Client: The target is an ester cyclase from an unclassified Paenibacillus.

Target sequence: MQKEPMIGPSGYLSIIHMMRSGFSDIQWTVKELVAEGDLIAAHFVMKGTQDGEFLGFPPTSKKIEVKAMNFYRISNGQIIEEYGQPDMLGLLQQIGAIPKA

Starting minibinder: GERVRYYTRKEAKEFAKKNGVDAEDLDDLEEALKEIFKKLSSPGYSLEERALLVAAMMSYMNIEFDDDEEVKVIVRN

Predicted complex (target, then binder):
């Protein structure tokens, strides 16, 4: 039987709202998708301008461009696992919230 | 083998629309996401079609659609 995705639709909606609250022009641009066996891997980029408060940091008007990867595992025609890994360190560095490496 | 296909965001959204998923604004978004996950959990789709549904999902996450951008889809068997 279908295993619950780790994030699911409501989790995605929460992420979208959180990102849009800090970056009202946020866009998710998929660069490529790899489908093999029981996995779909997505490489995408998040781009936006920080025009709102984000994670307690005041708006900076700085632009971000950060890479991210999501994986979706399919079993018996169902998503049973989902993982996402955005470059949050890069995001915080790009808005000046933490020092660049 | 490996097959490489390029789809525009418009093409991915049209595939999703033909399969009962459509969104025009933020008010539609939650339902569109629910339908995408439901379709991805359906046994009637090929791996390539599931990749198209993921591409459509990512496109629906944007406020502004960029229908001319391409998504590279690599399918390995």
């Amino acid at each position: 039987m279908q295993k619950e995705p780790m994030i699911g639709p409501s989790g995605y909606l929460s992420i979208i709202h959180m990102m849009r609250s800090g970056f009202s022009d946020i866009q998710w641009t998929v660069k490529e998708l790899v489908a093999e066996g029981d996995l779909i891997a997505a490489h995408f980029v998040m781009k936006g301008t920080q025009d709102g408060e984000f994670l307690g940091f005041p708006p900076t008007s700085k632009k971000i461009e950060v890479k991210a990867m999501n994986f979706y595992r399919i079993s018996n025609g169902q998503i049973i696992e989902e993982y996402g890994q955005p470059d949050m360190l890069g995001l915080l560095q790009q808005i000046g919230a933490i020092p660049k490496a | 083998g490996e097959r490489v296909r390029y789809y525009t965001r418009k093409e991915a959204k049209e595939f999703a629309k033909k399969n009962g998923v459509d969104a025009e604004d933020l008010d539609d978004l939650e339902e569109a996401l629910k339908e995408i996950f439901k379709k991805l959990s359906s046994p009637g789709y090929s791996l390539e079609e599931r990749a198209l549904l993921v591409a459509a999902m990512m496109s629906y996450m944007n406020i502004e659609f960029d229908d001319d951008e391409e998504v590279k889809v690599i399918v390995r068997n």

Consultant: All structures here are modelled, so every effect on binding is a prediction rather than a measurement.

Client: The first trial combines Glu30Phe, Phe37Trp and Ala51Trp. In binder helix 2, Glu30 touches target Leu13, and Phe37 touches target Gly8, Pro9, Tyr12 and Ile79. Ala51, in helix 3, grazes target Leu33, Ala35 and Ile40. Could these swaps boost affinity?

Consultant: No, predicted binding falls sharply, with no reliable pose. The added bulk may crowd the interface. The starting design remains the parent.

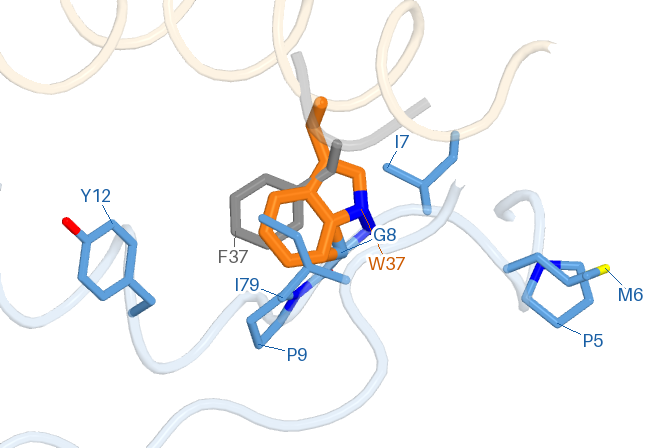
Phe37Trp, old side chain gray and new orange, with target residues including Pro9, Tyr12 and Ile79 in blue. Here and below, any dashes link polar atoms that lie close in one sampled model; a bond that most other predictions lack is treated as absent in the text.

Client: Binder loop residue Glu64 grazes target Gln27. How does Glu64Asp affect the favourability of binding?

Consultant: It is predicted to rise, making this the parent. The shorter acid still only grazes Gln27, so the contacts don't explain the gain.

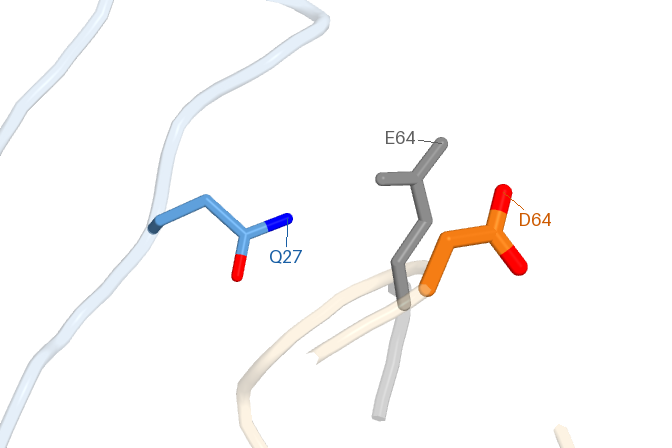
Glu64Asp beside target Gln27.

Client: Binder Phe37 rests against the target's Pro9 region, and Ser41, also in helix 2, meets target Gln78. Do Phe37Met and Ser41Tyr hurt or help?

Consultant: They hurt predicted binding. Tyr41 hydrogen-bonds to target Glu82 and the Gly8 backbone, but Met37 loses target Gly8, Ile79 and Glu82. Helix 2 also sheds some packing elsewhere, perhaps outweighing the gains.

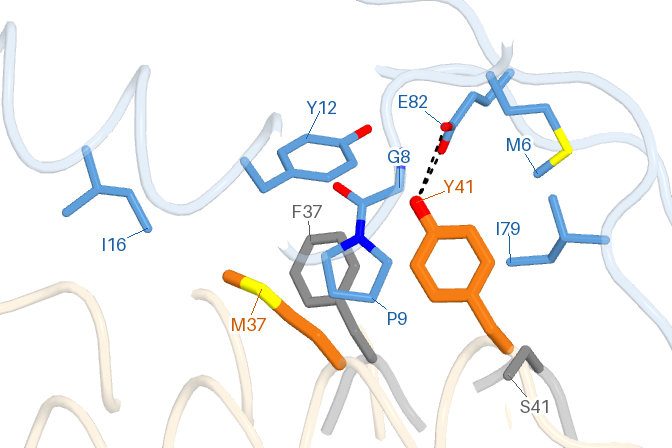
Ser41Tyr and Phe37Met near target Gly8, Pro9, Ile79 and Glu82, with the old binder overlaid on the new pose.

Client: Binder Leu33 touches target Pro9, Tyr12 and Leu13. In helix 3, Leu47 covers target Ala35 through Gly37, and Ala51 meets target Leu33. Do Leu33Phe, Leu47His and Ala51His improve the binder?

Consultant: It appears not; predicted binding is far worse, and no dependable pose emerges. Rings may fit poorly here, though no swap can be blamed individually.

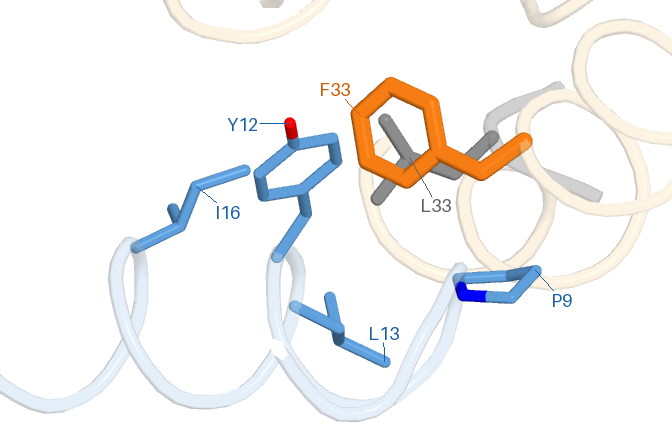
Leu33Phe with target Pro9, Tyr12, Leu13 and Ile16.

Client: Asn62, in binder helix 3, contacts target Gln27 and hydrogen-bonds to the Trp28 backbone. Could Asn62Ala strengthen binding?

Consultant: No, binding is expected to weaken. Alanine only brushes those residues, and its methyl group cannot make the hydrogen bond, which probably explains the loss.

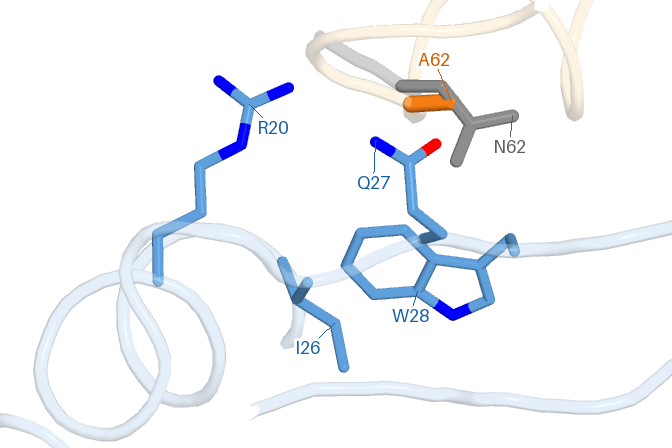
Asn62Ala with target Arg20, Gln27 and Trp28.

Client: Binder Ser41 meets target Gln78. In helix 3, Met57 touches target Tyr12, and Met58 touches target Trp28, Val30 and Phe44. How do Ser41Tyr, Met57Leu and Met58Phe affect binding?

Consultant: It becomes more favourable in the model, and all three enter the parent. Tyr41 reaches target Met6 and Ile79, Leu57 keeps Tyr12, and Phe58 adds target Ala42. Binder Asp64 gains a salt bridge to target Arg20. Phenylalanine may fill its hydrophobic pocket better, but the credit belongs to the set.

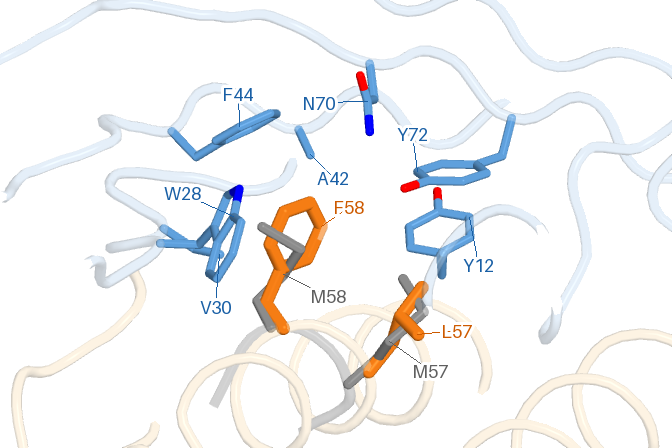
Met58Phe and Met57Leu with target Tyr12, Trp28, Val30, Ala42 and Phe44.

Client: With binder Phe58 in that pocket, does Phe58Leu hurt or help?

Consultant: It hurts predicted binding. Leucine keeps target Val30 and Phe44 but loses Trp28 and Ala42, suggesting that this pocket rewards reach as well as hydrophobicity.

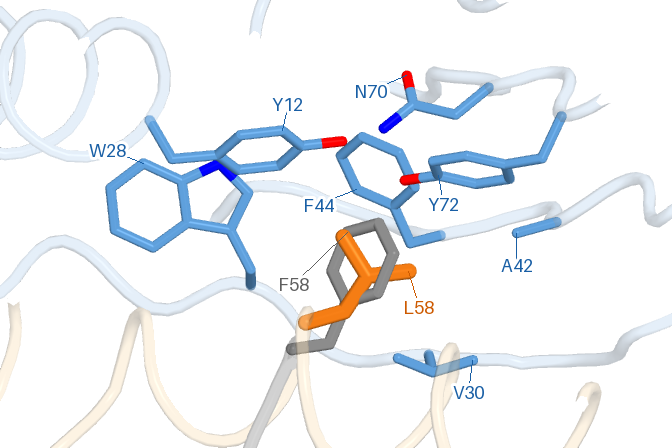
Phe58Leu with target Trp28, Val30, Ala42 and Phe44.

Client: Binder Phe37 covers target Gly8, Pro9 and Tyr12. Loop residue Glu69 grazes target Thr29, and Val75, in strand 2, grazes target Ala35. Is the binder improved by Phe37Met, Glu69Ser and Val75Ile?

Consultant: Apparently not; computed binding worsens. Met37 and Ile75 keep the same neighbours, while Ser69 makes no lasting contact. Binder Ser42 loses its backbone hydrogen bond to target Gly77, so that edge may loosen.

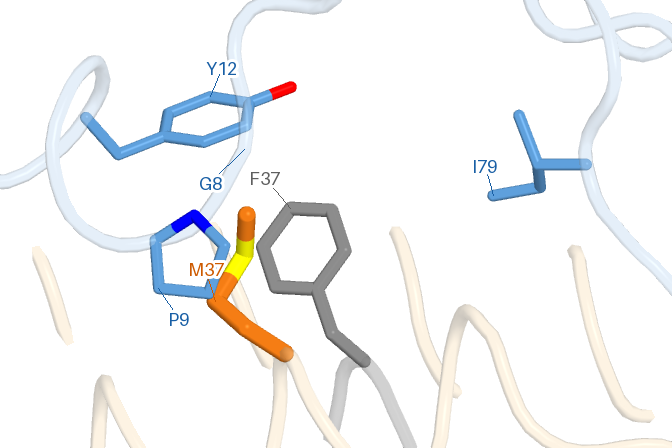
Phe37Met with target Gly8, Pro9, Tyr12 and Ile79.

Client: Leu29, in binder helix 2, touches target Leu13 and Ile16. Lys72, in strand 2, lies against target Glu32. Could Leu29Met and Lys72Glu boost affinity?

Consultant: No, predicted affinity drops steeply. Glu72 keeps its backbone hydrogen bonds but puts a negative charge beside Glu32, and Met29 loses Leu13. Repulsion and lost packing may both contribute.

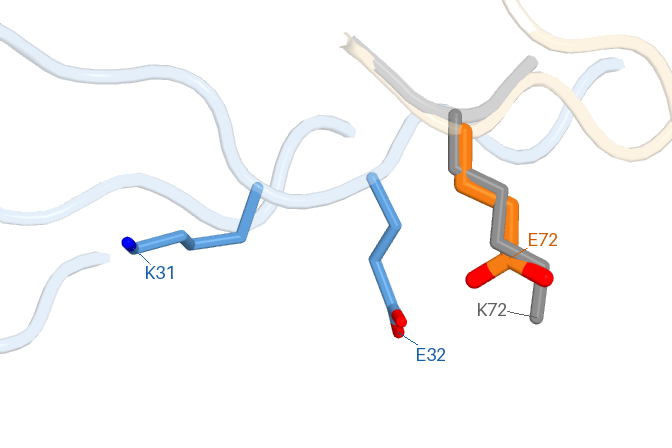
Lys72Glu beside target Lys31 and Glu32.

Client: Binder Phe37 still covers the target's Pro9 patch, loop residue Tyr45 has no stable partner, and Val75 skims target Ala35. How do Phe37Met, Tyr45Gly and Val75Ile affect the favourability of binding?

Consultant: It goes down in the prediction. Met37 loses target Gly8, Gly45 merely brushes target Gly77, and Ile75 adds no contact. Poorer packing or a floppier loop could be responsible.

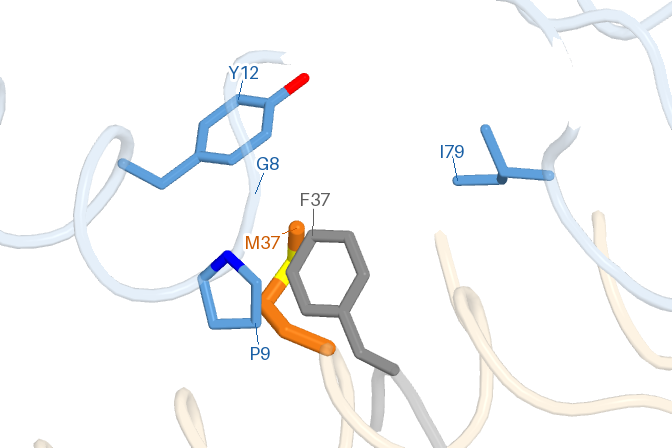
Phe37Met near target Gly8, Pro9, Tyr12 and Ile79.

Client: At that same patch, does Phe37Val alone hurt or help?

Consultant: It hurts modelled binding. Valine still touches target Gly8, Pro9 and Tyr12, but neighbouring helix 2 contacts rearrange. Phenylalanine's flat ring probably seats the helix better.

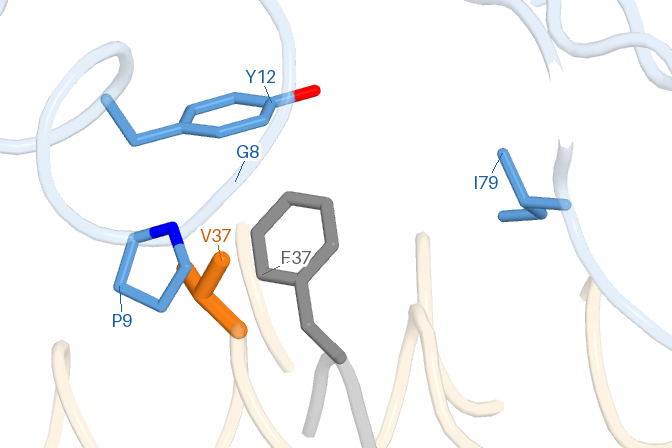
Phe37Val with target Gly8, Pro9, Tyr12 and Ile79.

Client: Binder Leu29 touches target Leu13 and Ile16, Leu47 meets target Ala35 and Glu36, and Ala51 skims target Leu33, Ala35 and Ile40. Do Leu29Val, Leu47Met and Ala51Glu improve the binder?

Consultant: It appears not; predicted binding is much worse, with no trustworthy pose. Burying a charge could be costly. All three trials enlarging Ala51 lack a reliable pose, suggesting limited room, although each includes other swaps.

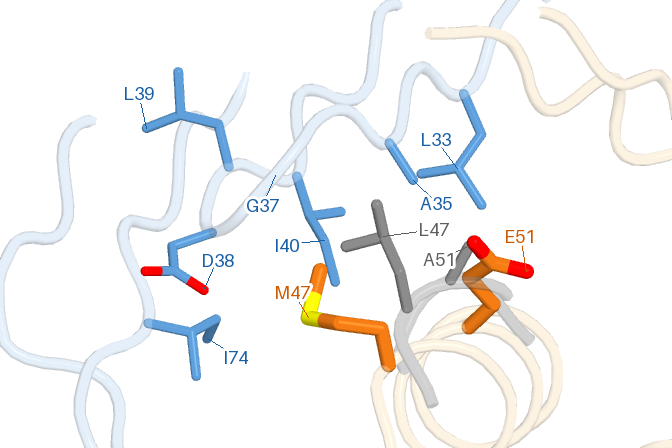
Leu47Met and Ala51Glu with target Leu33, Ala35, Gly37 and Ile40.

Client: In binder strand 2, Val71 contacts target Val30 and Leu33, while Val75 grazes target Ala35. Could Val71Ile and Val75Ile strengthen binding?

Consultant: Yes, predicted binding strengthens, and this becomes the parent. Both keep their partners. Ile71 may fit its hydrophobic patch more snugly, but neither swap is tried alone.

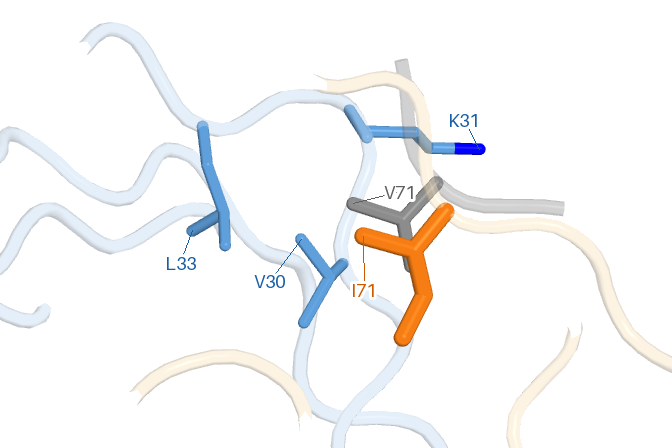
Val71Ile with target Val30, Lys31 and Leu33.

Client: Ser59, in binder helix 3, has no persistent target contact. How does Ser59Phe affect binding?

Consultant: It is predicted to become less favourable. Phenylalanine finds no partner either. Binder Arg9 loses its hydrogen bond to target Gln27, but the local contacts offer no explanation.

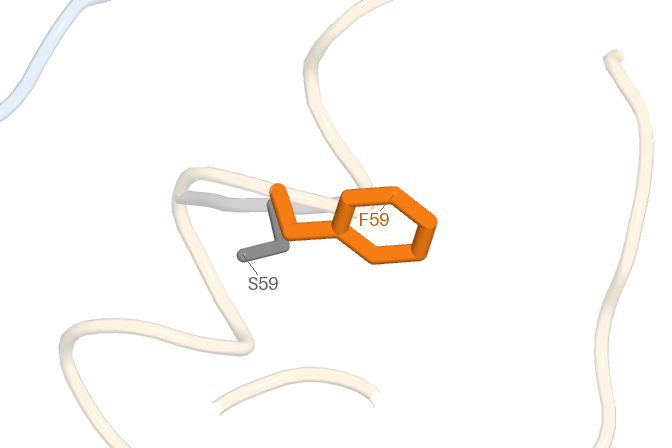
Ser59Phe, with no target residue near enough to draw.

Client: Ala55, in the same helix, brushes target Leu33. Does Ala55Val hurt or help?

Consultant: It hurts computed binding. Valine still only brushes that leucine, while binder Ile71 loses contact with it. The branched side chain may disturb nearby packing.

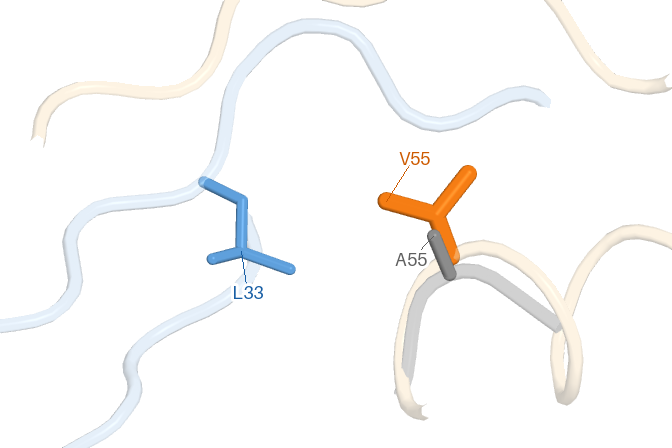
Ala55Val beside target Leu33.

Client: Binder Lys34, in helix 2, touches target Pro9. On strand 2, Lys72 meets target Glu32 and Ile74 meets target Val34. Is the binder improved by Lys34Leu, Lys72Asp and Ile74Leu?

Consultant: It appears not; predicted binding worsens greatly. Both leucines keep their partners, but Asp72 no longer rests against Glu32, and binder Leu29 loses its packing. As with Lys72Glu, an acid here plausibly suits Glu32 poorly.

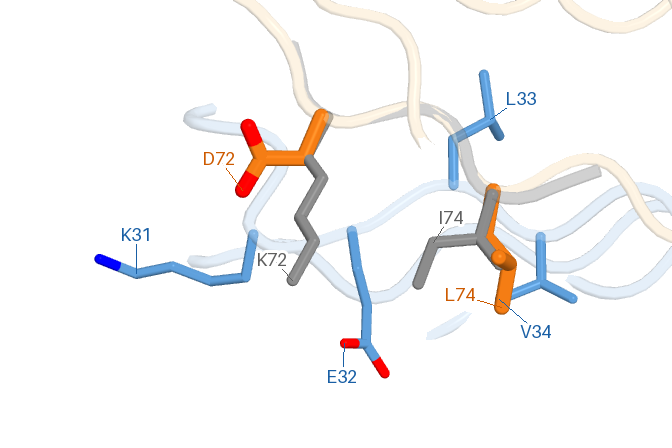
Ile74Leu and Lys72Asp with target Lys31 through Val34.

Client: Which design is best overall?

Consultant: The one carrying Ser41Tyr, Met57Leu, Met58Phe, Glu64Asp, Val71Ile and Val75Ile. It is predicted to bind far better than the start, with a confidently modelled interface.

Final sequence: GERVRYYTRKEAKEFAKKNGVDAEDLDDLEEALKEIFKKLYSPGYSLEERALLVAALFSYMNIDFDDDEEIKVIIRN

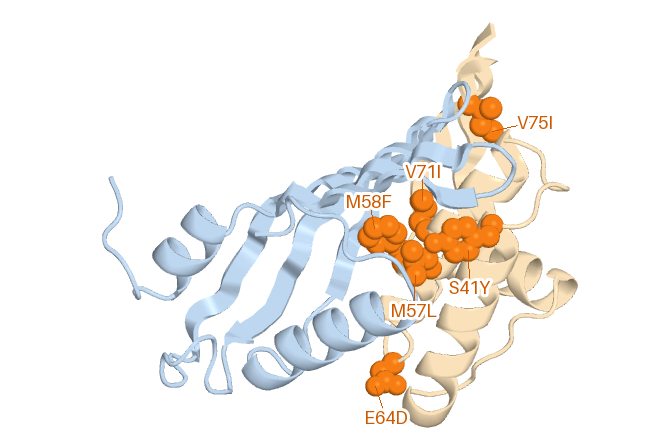
The final complex, target pale blue and binder pale orange, with side chains changed from the start as orange spheres.

Client: What does this target want from a binder?

Consultant: The predictions favour hydrophobic helix faces beside a paired strand. Binder Phe37 covers target Gly8, Pro9 and Tyr12, supported by binder Leu29 and Leu33. Binder Phe58 sits against target Val30, Ala42 and Phe44. Both rings outperform the smaller side chains tried alone. Binder residues 72, 74 and 76 pair their backbones with target Leu33 and Ala35, next to the binder's hydrophobic Ile71.

Among polar binder residues, the predictions favour Asn62 for the target's Trp28 backbone, Asp64 near target Arg20, and probably Lys72 beside target Glu32. They disfavour added bulk at binder positions 55 and 59 and, judging only from combined swaps, larger residues at 51 and acids at 72.